Mutations in a nanobody directed at an HD domain-containing protein

The target is an HD domain-containing protein from Mycobacteriales.

Target sequence: MSSNDLHDEVEARLAPWQQQLGSDRAAYTNHVLRVLTLCDLLAADQQPRPSTREEFLTAAVLHDIGIWSAGSFDYLAPSCDQARAWLASIDRDDSTGLVVSMIDQHHKLRPAGPPHDPVEIFRRADAIDVERGLLGRFGISRGTYRDLAKRYPNHGFHRRLVSLAARRLRTHPTSPLPMLKW

Starting nanobody, numbered sequentially along the chain: QVQLVESGGGLVQAGDSLTLSCAASGRTFLLFVAGWFRQHPGKEREFVASITLRAGKTYYADSVKGRFTISRDDVKNMVYLQMNSLKPEDTAVYYCAAGYNPFRVTLAESYQYWGQGTQVTVSS

The predicted pose of the binder on its target:
Amino acid sequence: MSSNDLHDEVEARLAPWQQQLGSDRAAYTNHVLRVLTLCDLLAADQQPRPSTREEFLTAAVLHDIGIWSAGSFDYLAPSCDQARAWLASIDRDDSTGLVVSMIDQHHKLRPAGPPHDPVEIFRRADAIDVERGLLGRFGISRGTYRDLAKRYPNHGFHRRLVSLAARRLRTHPTSPLPMLKW
Amino acid sequence: QVQLVESGGGLVQAGDSLTLSCAASGRTFLLFVAGWFRQHPGKEREFVASITLRAGKTYYADSVKGRFTISRDDVKNMVYLQMNSLKPEDTAVYYCAAGYNPFRVTLAESYQYWGQGTQVTVSS
């Protein structure tokens, strides 16, 4: 699958939520593309590559979707609900357990499993993108991330996350980051 | 990226049957839903039937239930509309449509690609 194919695949899969995403669509699309590309890098010798697998495509596209679909920074459960609905709509209920685990655990602070496990690959990939690659974790250099971010620009994604966390802090001062799990 | 071409329209008498075909080409692997809409003279397009391309679920407008059947051939990238017991009220331009949103299949907005249309005329 070429990089143009991956972009088109992600765009097509986001279309059901395009109105809810609104002006955030470009930023989220590029976040999803960066995460999928990081999954491929973290699983360098695995075949098929993560970005060609339905489980990874569904998890990446929908893992943060609850921010927009439910309008909530408590978005893990709503994101899992959208993933279940999507998998049913494409006759892939067989993937529900894995995809829900990938979404539910992607903000876990400790490892979700061994490095080759899809849940752990996805967790690491999202962590790298949230950190903007600055910590150089999991074998992904700052230079490698910089090149990725040139290919798929941020478009204000991280500023948006900071804004949402700040807004959450005003309404829930003791729980500003409810998606974090130990 | 996707082209849709309808065929099979024409002039028939009330009570007759007709099969419309829609050939899809290009990047068809991106599609999640296909359907048929129709447009009566001076009116907006209205939903007729749809099929979700992965799960194969079908949906019909009330005015055509029991008379029309949508189907697909994934190998040939074809979508069909079998129209039985045709009435003069079915006279319209029929459009094949395909798109990305398998949740809201009756809305034209769920379909990103449209064919040129084929005329169906049902005389009494």

None of these binders has been made or assayed, and all structures and binding effects are predictions.

The first trial introduces p.Leu30Phe into the nanobody's CDR1 loop, and the modelled interaction gets weaker. Leucine rests against target Asp8 and Glu9. The larger ring also reaches target Asp5, and binder Ala55 gains a contact with target Ile90. These added contacts do not explain the decline. The starting design remains the parent sequence, the best design so far, on which the next trial builds.

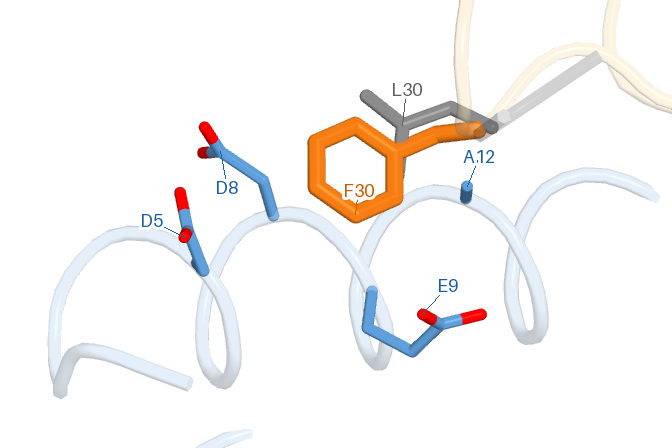
The p.Leu30Phe site, with the old side chain in gray, the new one in orange, and target Asp5, Asp8, Glu9 and Ala12 in blue. Throughout, dashed lines are the polar contacts of just the one model drawn; the text goes by what most predictions agree on, which may be fewer bonds.

Trial 2 combines p.Arg27Tyr in CDR1 with p.Ala55Val in CDR2, and the predicted effect is strongly negative. In the parent sequence, Arg27 forms salt bridges with target Asp5 and Asp8, while Ala55 grazes target Ala88, Ser89 and Asp91. The variant cannot be placed reliably on the target. Losing a positive charge beside two carboxylates is a plausible cost, but the extra bulk of valine may also matter.

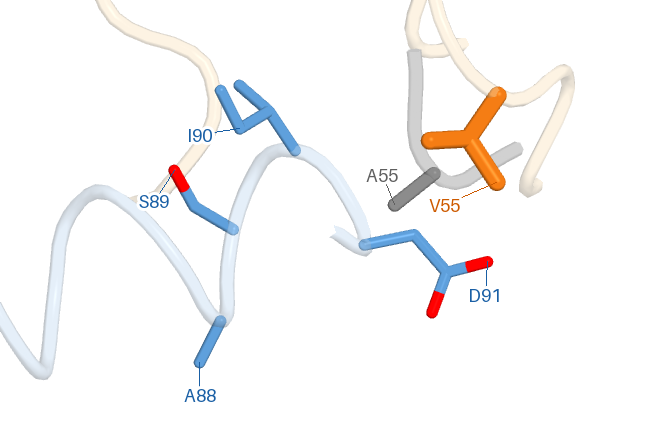
The p.Ala55Val site with target Ala88, Ser89, Ile90 and Asp91.

Trial 3 pairs p.Leu30Phe with p.Phe103Leu in CDR3, and the modelled interaction gets stronger. Binder Phe30 again spans target Asp5, Asp8 and Glu9. The smaller Leu103 gives up target Pro16 and Ser89 but keeps Trp17, Ala85 and Trp86, and binder Ala55 settles against target Asp91. Since Phe30 alone is unfavorable, Leu103 makes the difference in this pairing, perhaps by letting the loops seat more comfortably together. Both mutations enter the parent sequence.

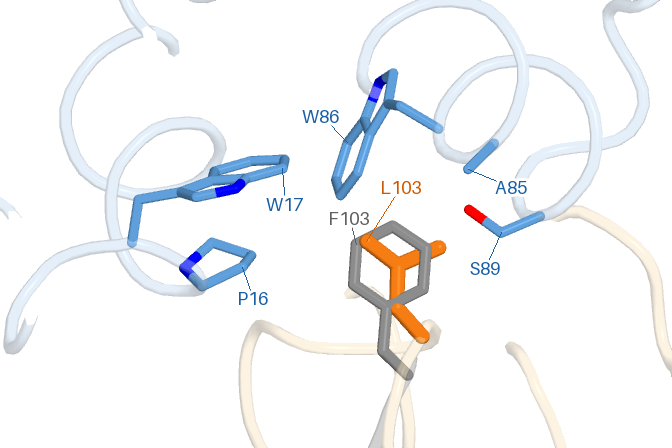
The p.Phe103Leu site with target Pro16, Trp17, Ala85, Trp86 and Ser89.

With p.Tyr100Leu in CDR3, the trial 4 variant is expected to be a much weaker binder. Leucine touches target Ala12 and Ala15, as tyrosine does. However, binder Arg27 and Phe30 both lose target Asp5, and Phe30 picks up target Ala12. A broad ring may cover the two small alanines better than a branched chain and help keep CDR1 in position.

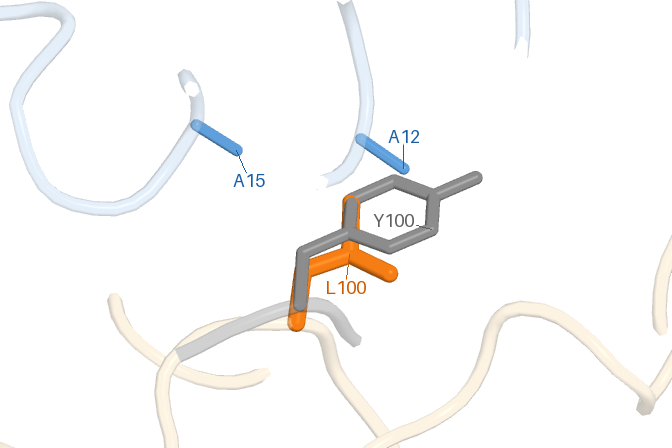
The p.Tyr100Leu site with target Ala12 and Ala15.

Trial 5 makes p.Phe30Ser and p.Phe32Tyr in CDR1, and the modelled interaction weakens sharply. Ser30 leaves the target's acidic patch and only brushes its Ala12. Tyr32 keeps target Trp86 and Ile90 but loses Ala12 and Arg13. Binder Ala55 also parts from target Asp91, and binder Leu103 from target Trp86. The widespread loss of packing probably matters, though it cannot be assigned to either mutation.

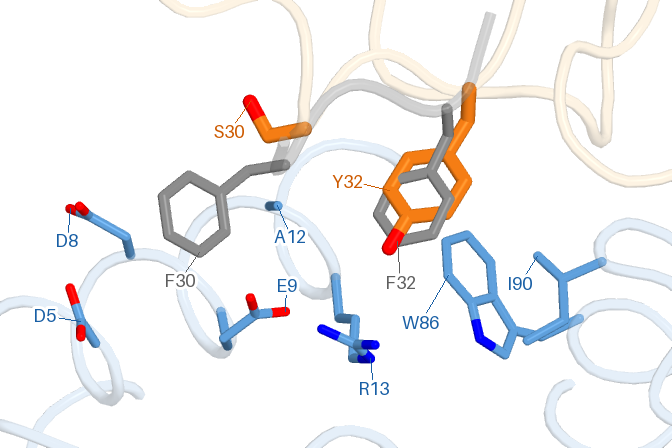
The p.Phe30Ser and p.Phe32Tyr sites with target Asp5, Asp8, Glu9, Ala12, Arg13, Trp86 and Ile90.

For p.Tyr100Arg in trial 6, the predicted effect is negative. Arginine retains target Ala15 but not Ala12, and binder Phe30, Phe32 and Leu103 lose target Asp5, Arg13 and Trp86, respectively. A flexible, charged chain seems, like leucine, a poor substitute for the ring on this nonpolar stretch of helix.

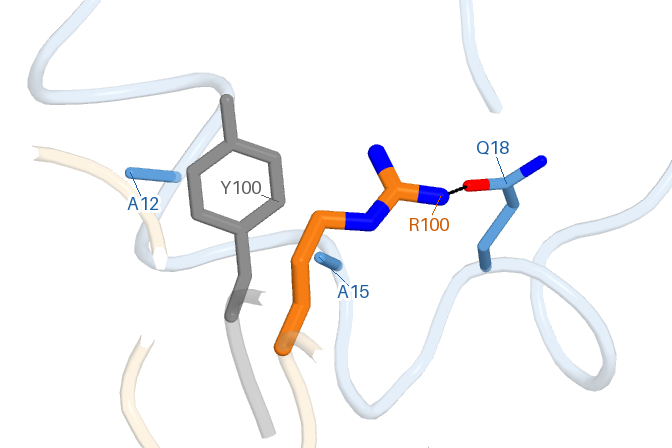
The p.Tyr100Arg site with target Ala12, Ala15 and Gln18.

Trial 7 introduces p.Arg54Phe in CDR2, and the modelled interaction becomes far weaker. Binder Arg54 lies against target Ile90 and close to the like charge of target Arg13. Phenylalanine would remove that repulsion, yet the variant has no dependable binding geometry, so its contacts cannot supply an explanation.

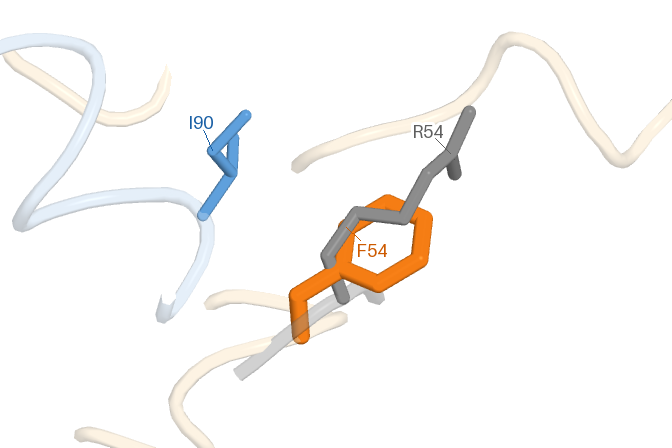
The p.Arg54Phe site with target Ile90.

With p.Phe29Val in CDR1, the trial 8 variant is expected to be a stronger binder. Phe29 only skims target Glu9, valine makes no persistent target contact, and binder Phe32 loses target Ala12. The contacts do not account for the gain, which may reflect a change in loop shape. Val29 is carried forward.

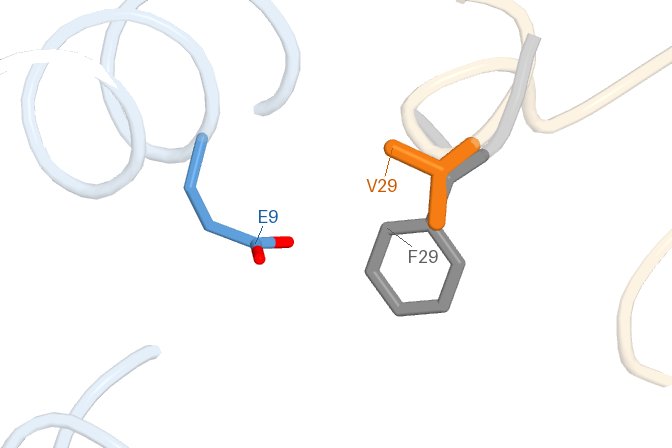
The p.Phe29Val site with target Glu9.

Trial 9 joins p.Arg27Ser to p.Thr52Tyr in CDR2, with a strongly negative predicted effect. Ser27 forfeits the salt bridges to target Asp5 and Asp8. Whereas Thr52 lightly touches target Ser89, Tyr52 leans on target Ile90, and binder Phe32, Arg54 and Ala55 all lose that residue. Phe32 regains target Ala12 and Arg54 pairs with target Glu9, but lost charge, crowding or both appear to outweigh these additions.

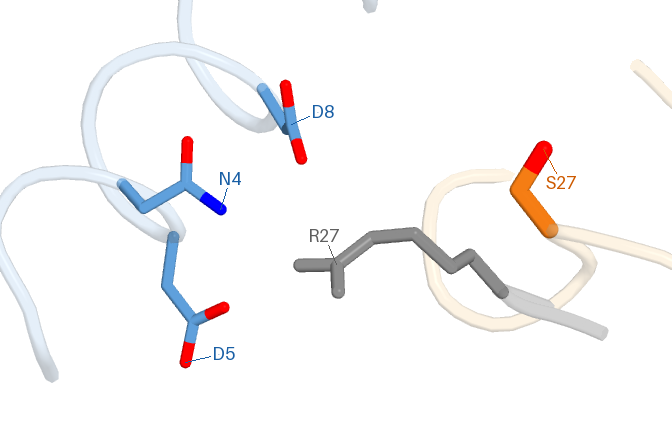
The p.Arg27Ser site with target Asn4, Asp5 and Asp8.

Trial 10 makes p.Thr52Ser, and the predicted effect is positive. Serine, like threonine, scarcely meets target Ser89. Elsewhere, binder Phe32 recovers target Ala12 while keeping Ile90, and binder Arg54 forms a salt bridge with target Glu9. Removing a methyl group may give these neighbors room to adjust. Ser52 joins the parent sequence.

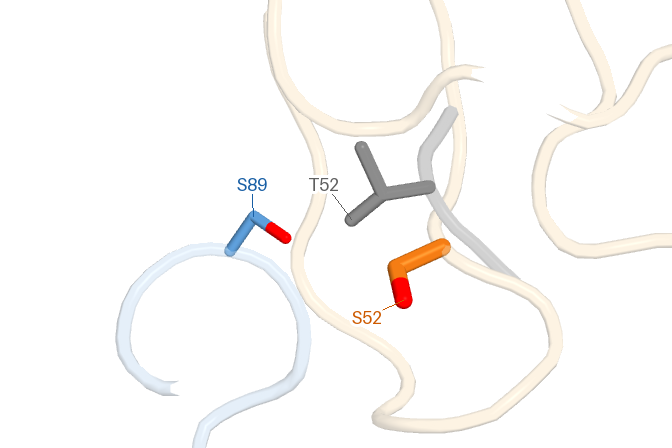
The p.Thr52Ser site with target Ser89.

Trial 11 combines p.Phe30Leu with p.Asn101Gln in CDR3, and the modelled interaction gets much weaker. In the parent sequence, Phe30 covers target Asp5, Asp8 and Glu9, and Asn101 sits against target Pro16. With the first side chain reduced and the second lengthened, no trustworthy complex emerges, and the two effects cannot be separated.

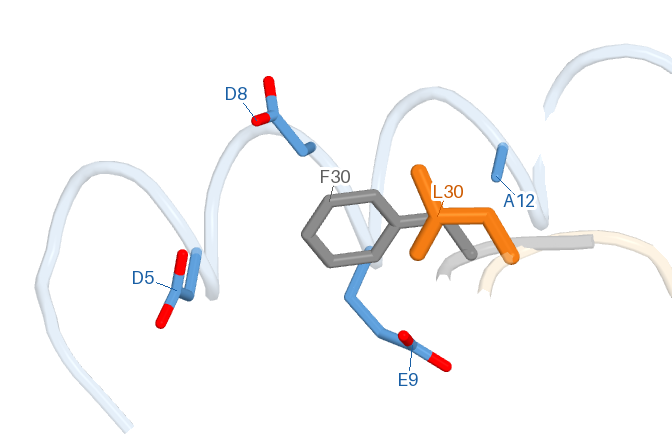
The p.Phe30Leu site with target Asp5, Asp8, Glu9 and Ala12.

Carrying p.Phe32Tyr and p.Pro102Leu, the trial 12 variant is expected to be a far weaker binder. Phe32 normally bridges two target helices through Ala12, Arg13, Trp86 and Ile90, while Pro102 in CDR3 meets target Trp86 and Ser89. The variant's placement is uncertain. A hydroxyl may be costly to bury here, and replacing proline may loosen the loop, but neither change is tested alone.

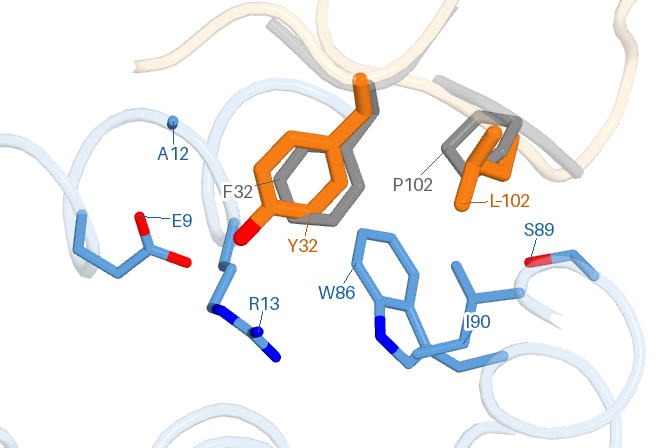
The p.Phe32Tyr and p.Pro102Leu variant laid onto the parent sequence's pose, with target Glu9, Ala12, Arg13, Trp86, Ser89 and Ile90.

Trial 13 tests p.Phe30Ser alone, and the predicted effect is strongly negative. A hydrogen bond to target Glu9 replaces the ring's packing across Asp5, Asp8 and Glu9, and binder Arg54 loses its salt bridge. Binder Ser52 gains a hydrogen bond to the backbone of target Ser89, a residue that binder Leu103 now touches too. These additions apparently cannot repay the lost packing and ion pair.

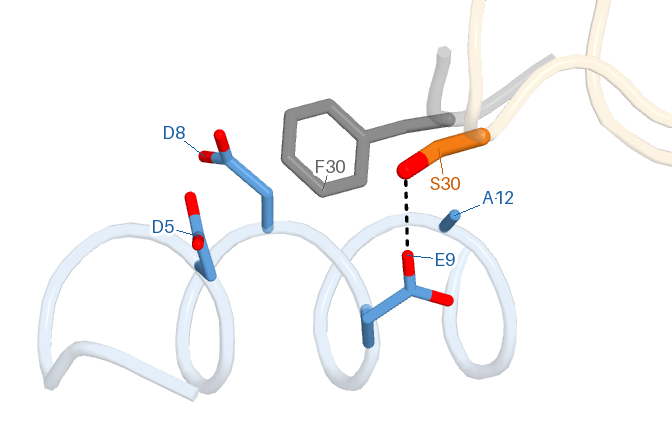
The p.Phe30Ser site with target Asp5, Asp8, Glu9 and Ala12.

Under p.Arg54His and p.Asn101Ile in trial 14, the modelled interaction weakens greatly. The mutations replace the binder's partners for target Glu9 and Pro16, and no reliable arrangement is found. Histidine, shorter and mostly uncharged, is unlikely to preserve the salt bridge, although branched isoleucine could also disturb CDR3.

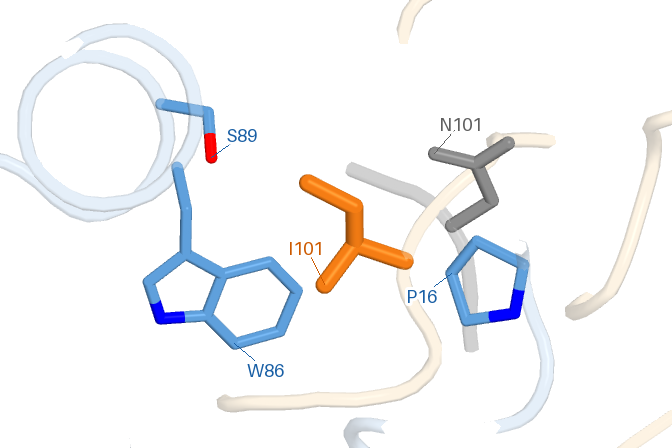
The p.Asn101Ile site with target Pro16, Trp86 and Ser89.

Trial 15 introduces p.Phe30Ile, giving what is expected to be a weaker binder. Isoleucine keeps target Asp8 and adds Ala12, but loses Asp5 and Glu9. The penalty is milder than with serine, suggesting that nonpolar bulk partly replaces the ring in this parent sequence.

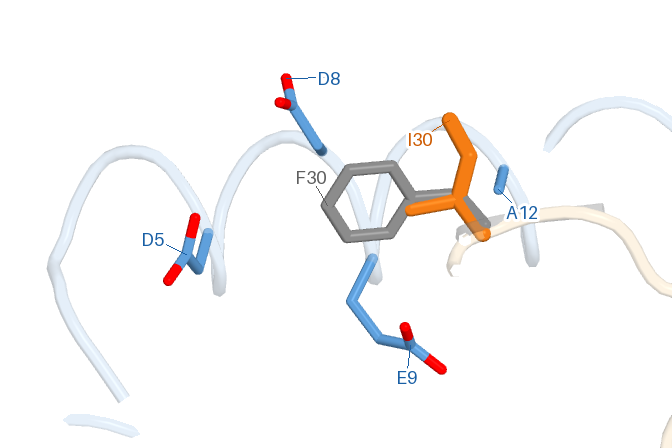
The p.Phe30Ile site with target Asp5, Asp8, Glu9 and Ala12.

Trial 16 makes p.Ala108Ser in CDR3, and the predicted effect is essentially neutral. Neither side chain has a lasting contact with the target, which fits the indifference to an added hydroxyl. The parent sequence keeps Ala108.

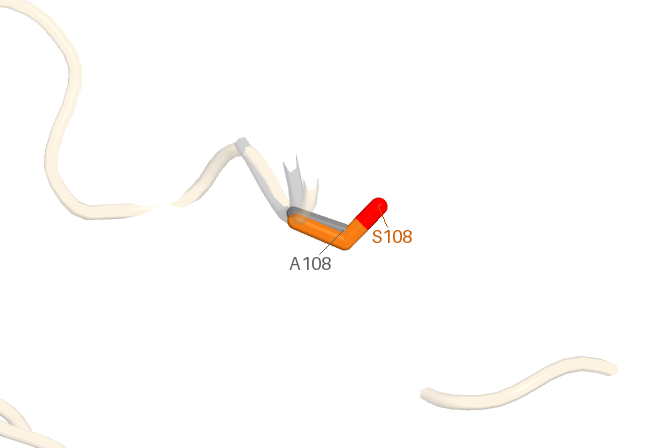
The p.Ala108Ser site, with no target residue near enough to be drawn.

With p.Ala55Ser in trial 17, the modelled interaction gets weaker. Both side chains lie against target Ile90 and Asp91, so the contacts alone offer no reason. The hydroxyl may shed water beside the isoleucine without gaining a hydrogen bond in return. Ala55 stays.

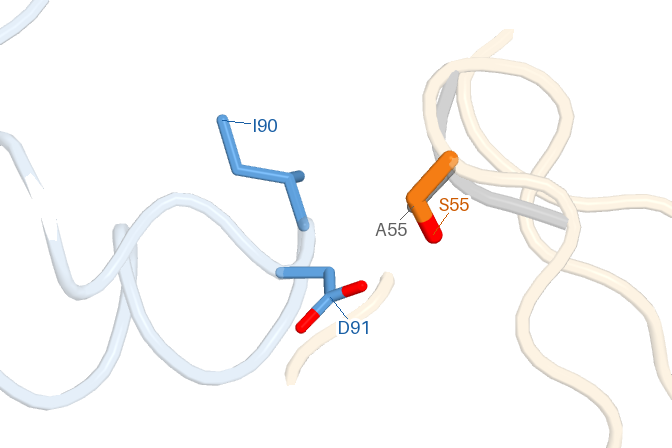
The p.Ala55Ser site with target Ile90 and Asp91.

The best design overall is that of trial 10, carrying p.Phe29Val, p.Phe30 from the p.Leu30Phe mutation, p.Thr52Ser and p.Phe103Leu. Its interface is modelled with confidence, and it is expected to be a much stronger binder than the starting nanobody.

Final sequence: QVQLVESGGGLVQAGDSLTLSCAASGRTVFLFVAGWFRQHPGKEREFVASISLRAGKTYYADSVKGRFTISRDDVKNMVYLQMNSLKPEDTAVYYCAAGYNPLRVTLAESYQYWGQGTQVTVSS

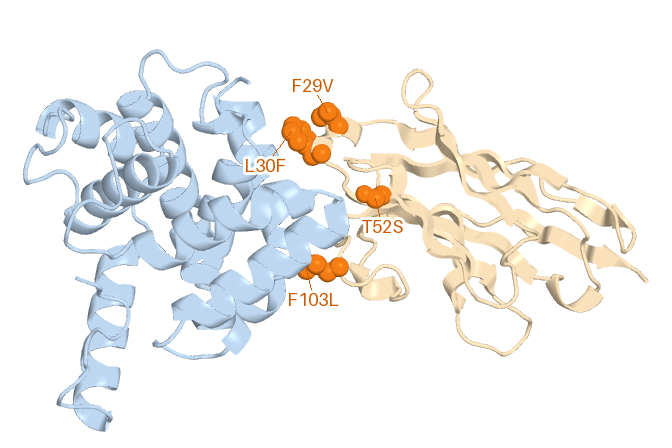
The whole final complex, with the target in pale blue, the binder in pale orange and the side chains that differ from the start as orange spheres.

Along the target's N-terminal helix, the predictions favor positive charges and aromatic rings. Binder Arg27 and Arg54 pair with target Asp8 and Glu9, and binder Tyr100 covers target Ala12 and Ala15. Binder Phe30 lies across the acidic patch, where it is favored alongside Leu103 but not in the starting background. Around target Trp86 and Ile90, the preferred design packs with nonpolar Phe32, Ala55, Pro102 and Leu103. Binder Asn101 adds a contact with target Pro16, and binder Lys57 a hydrogen bond to the backbone of target Ala88. Support for binder positions 27, 32, 101 and 102 comes only from paired mutations, and position 57 is untested.

At the binder's margins, the predictions favor the smaller Val29 and Ser52. They argue against replacing the rings at 30 and 100, exchanging Arg54 for phenylalanine despite the like charge nearby, or putting serine in place of nonpolar packing at 30 and 55.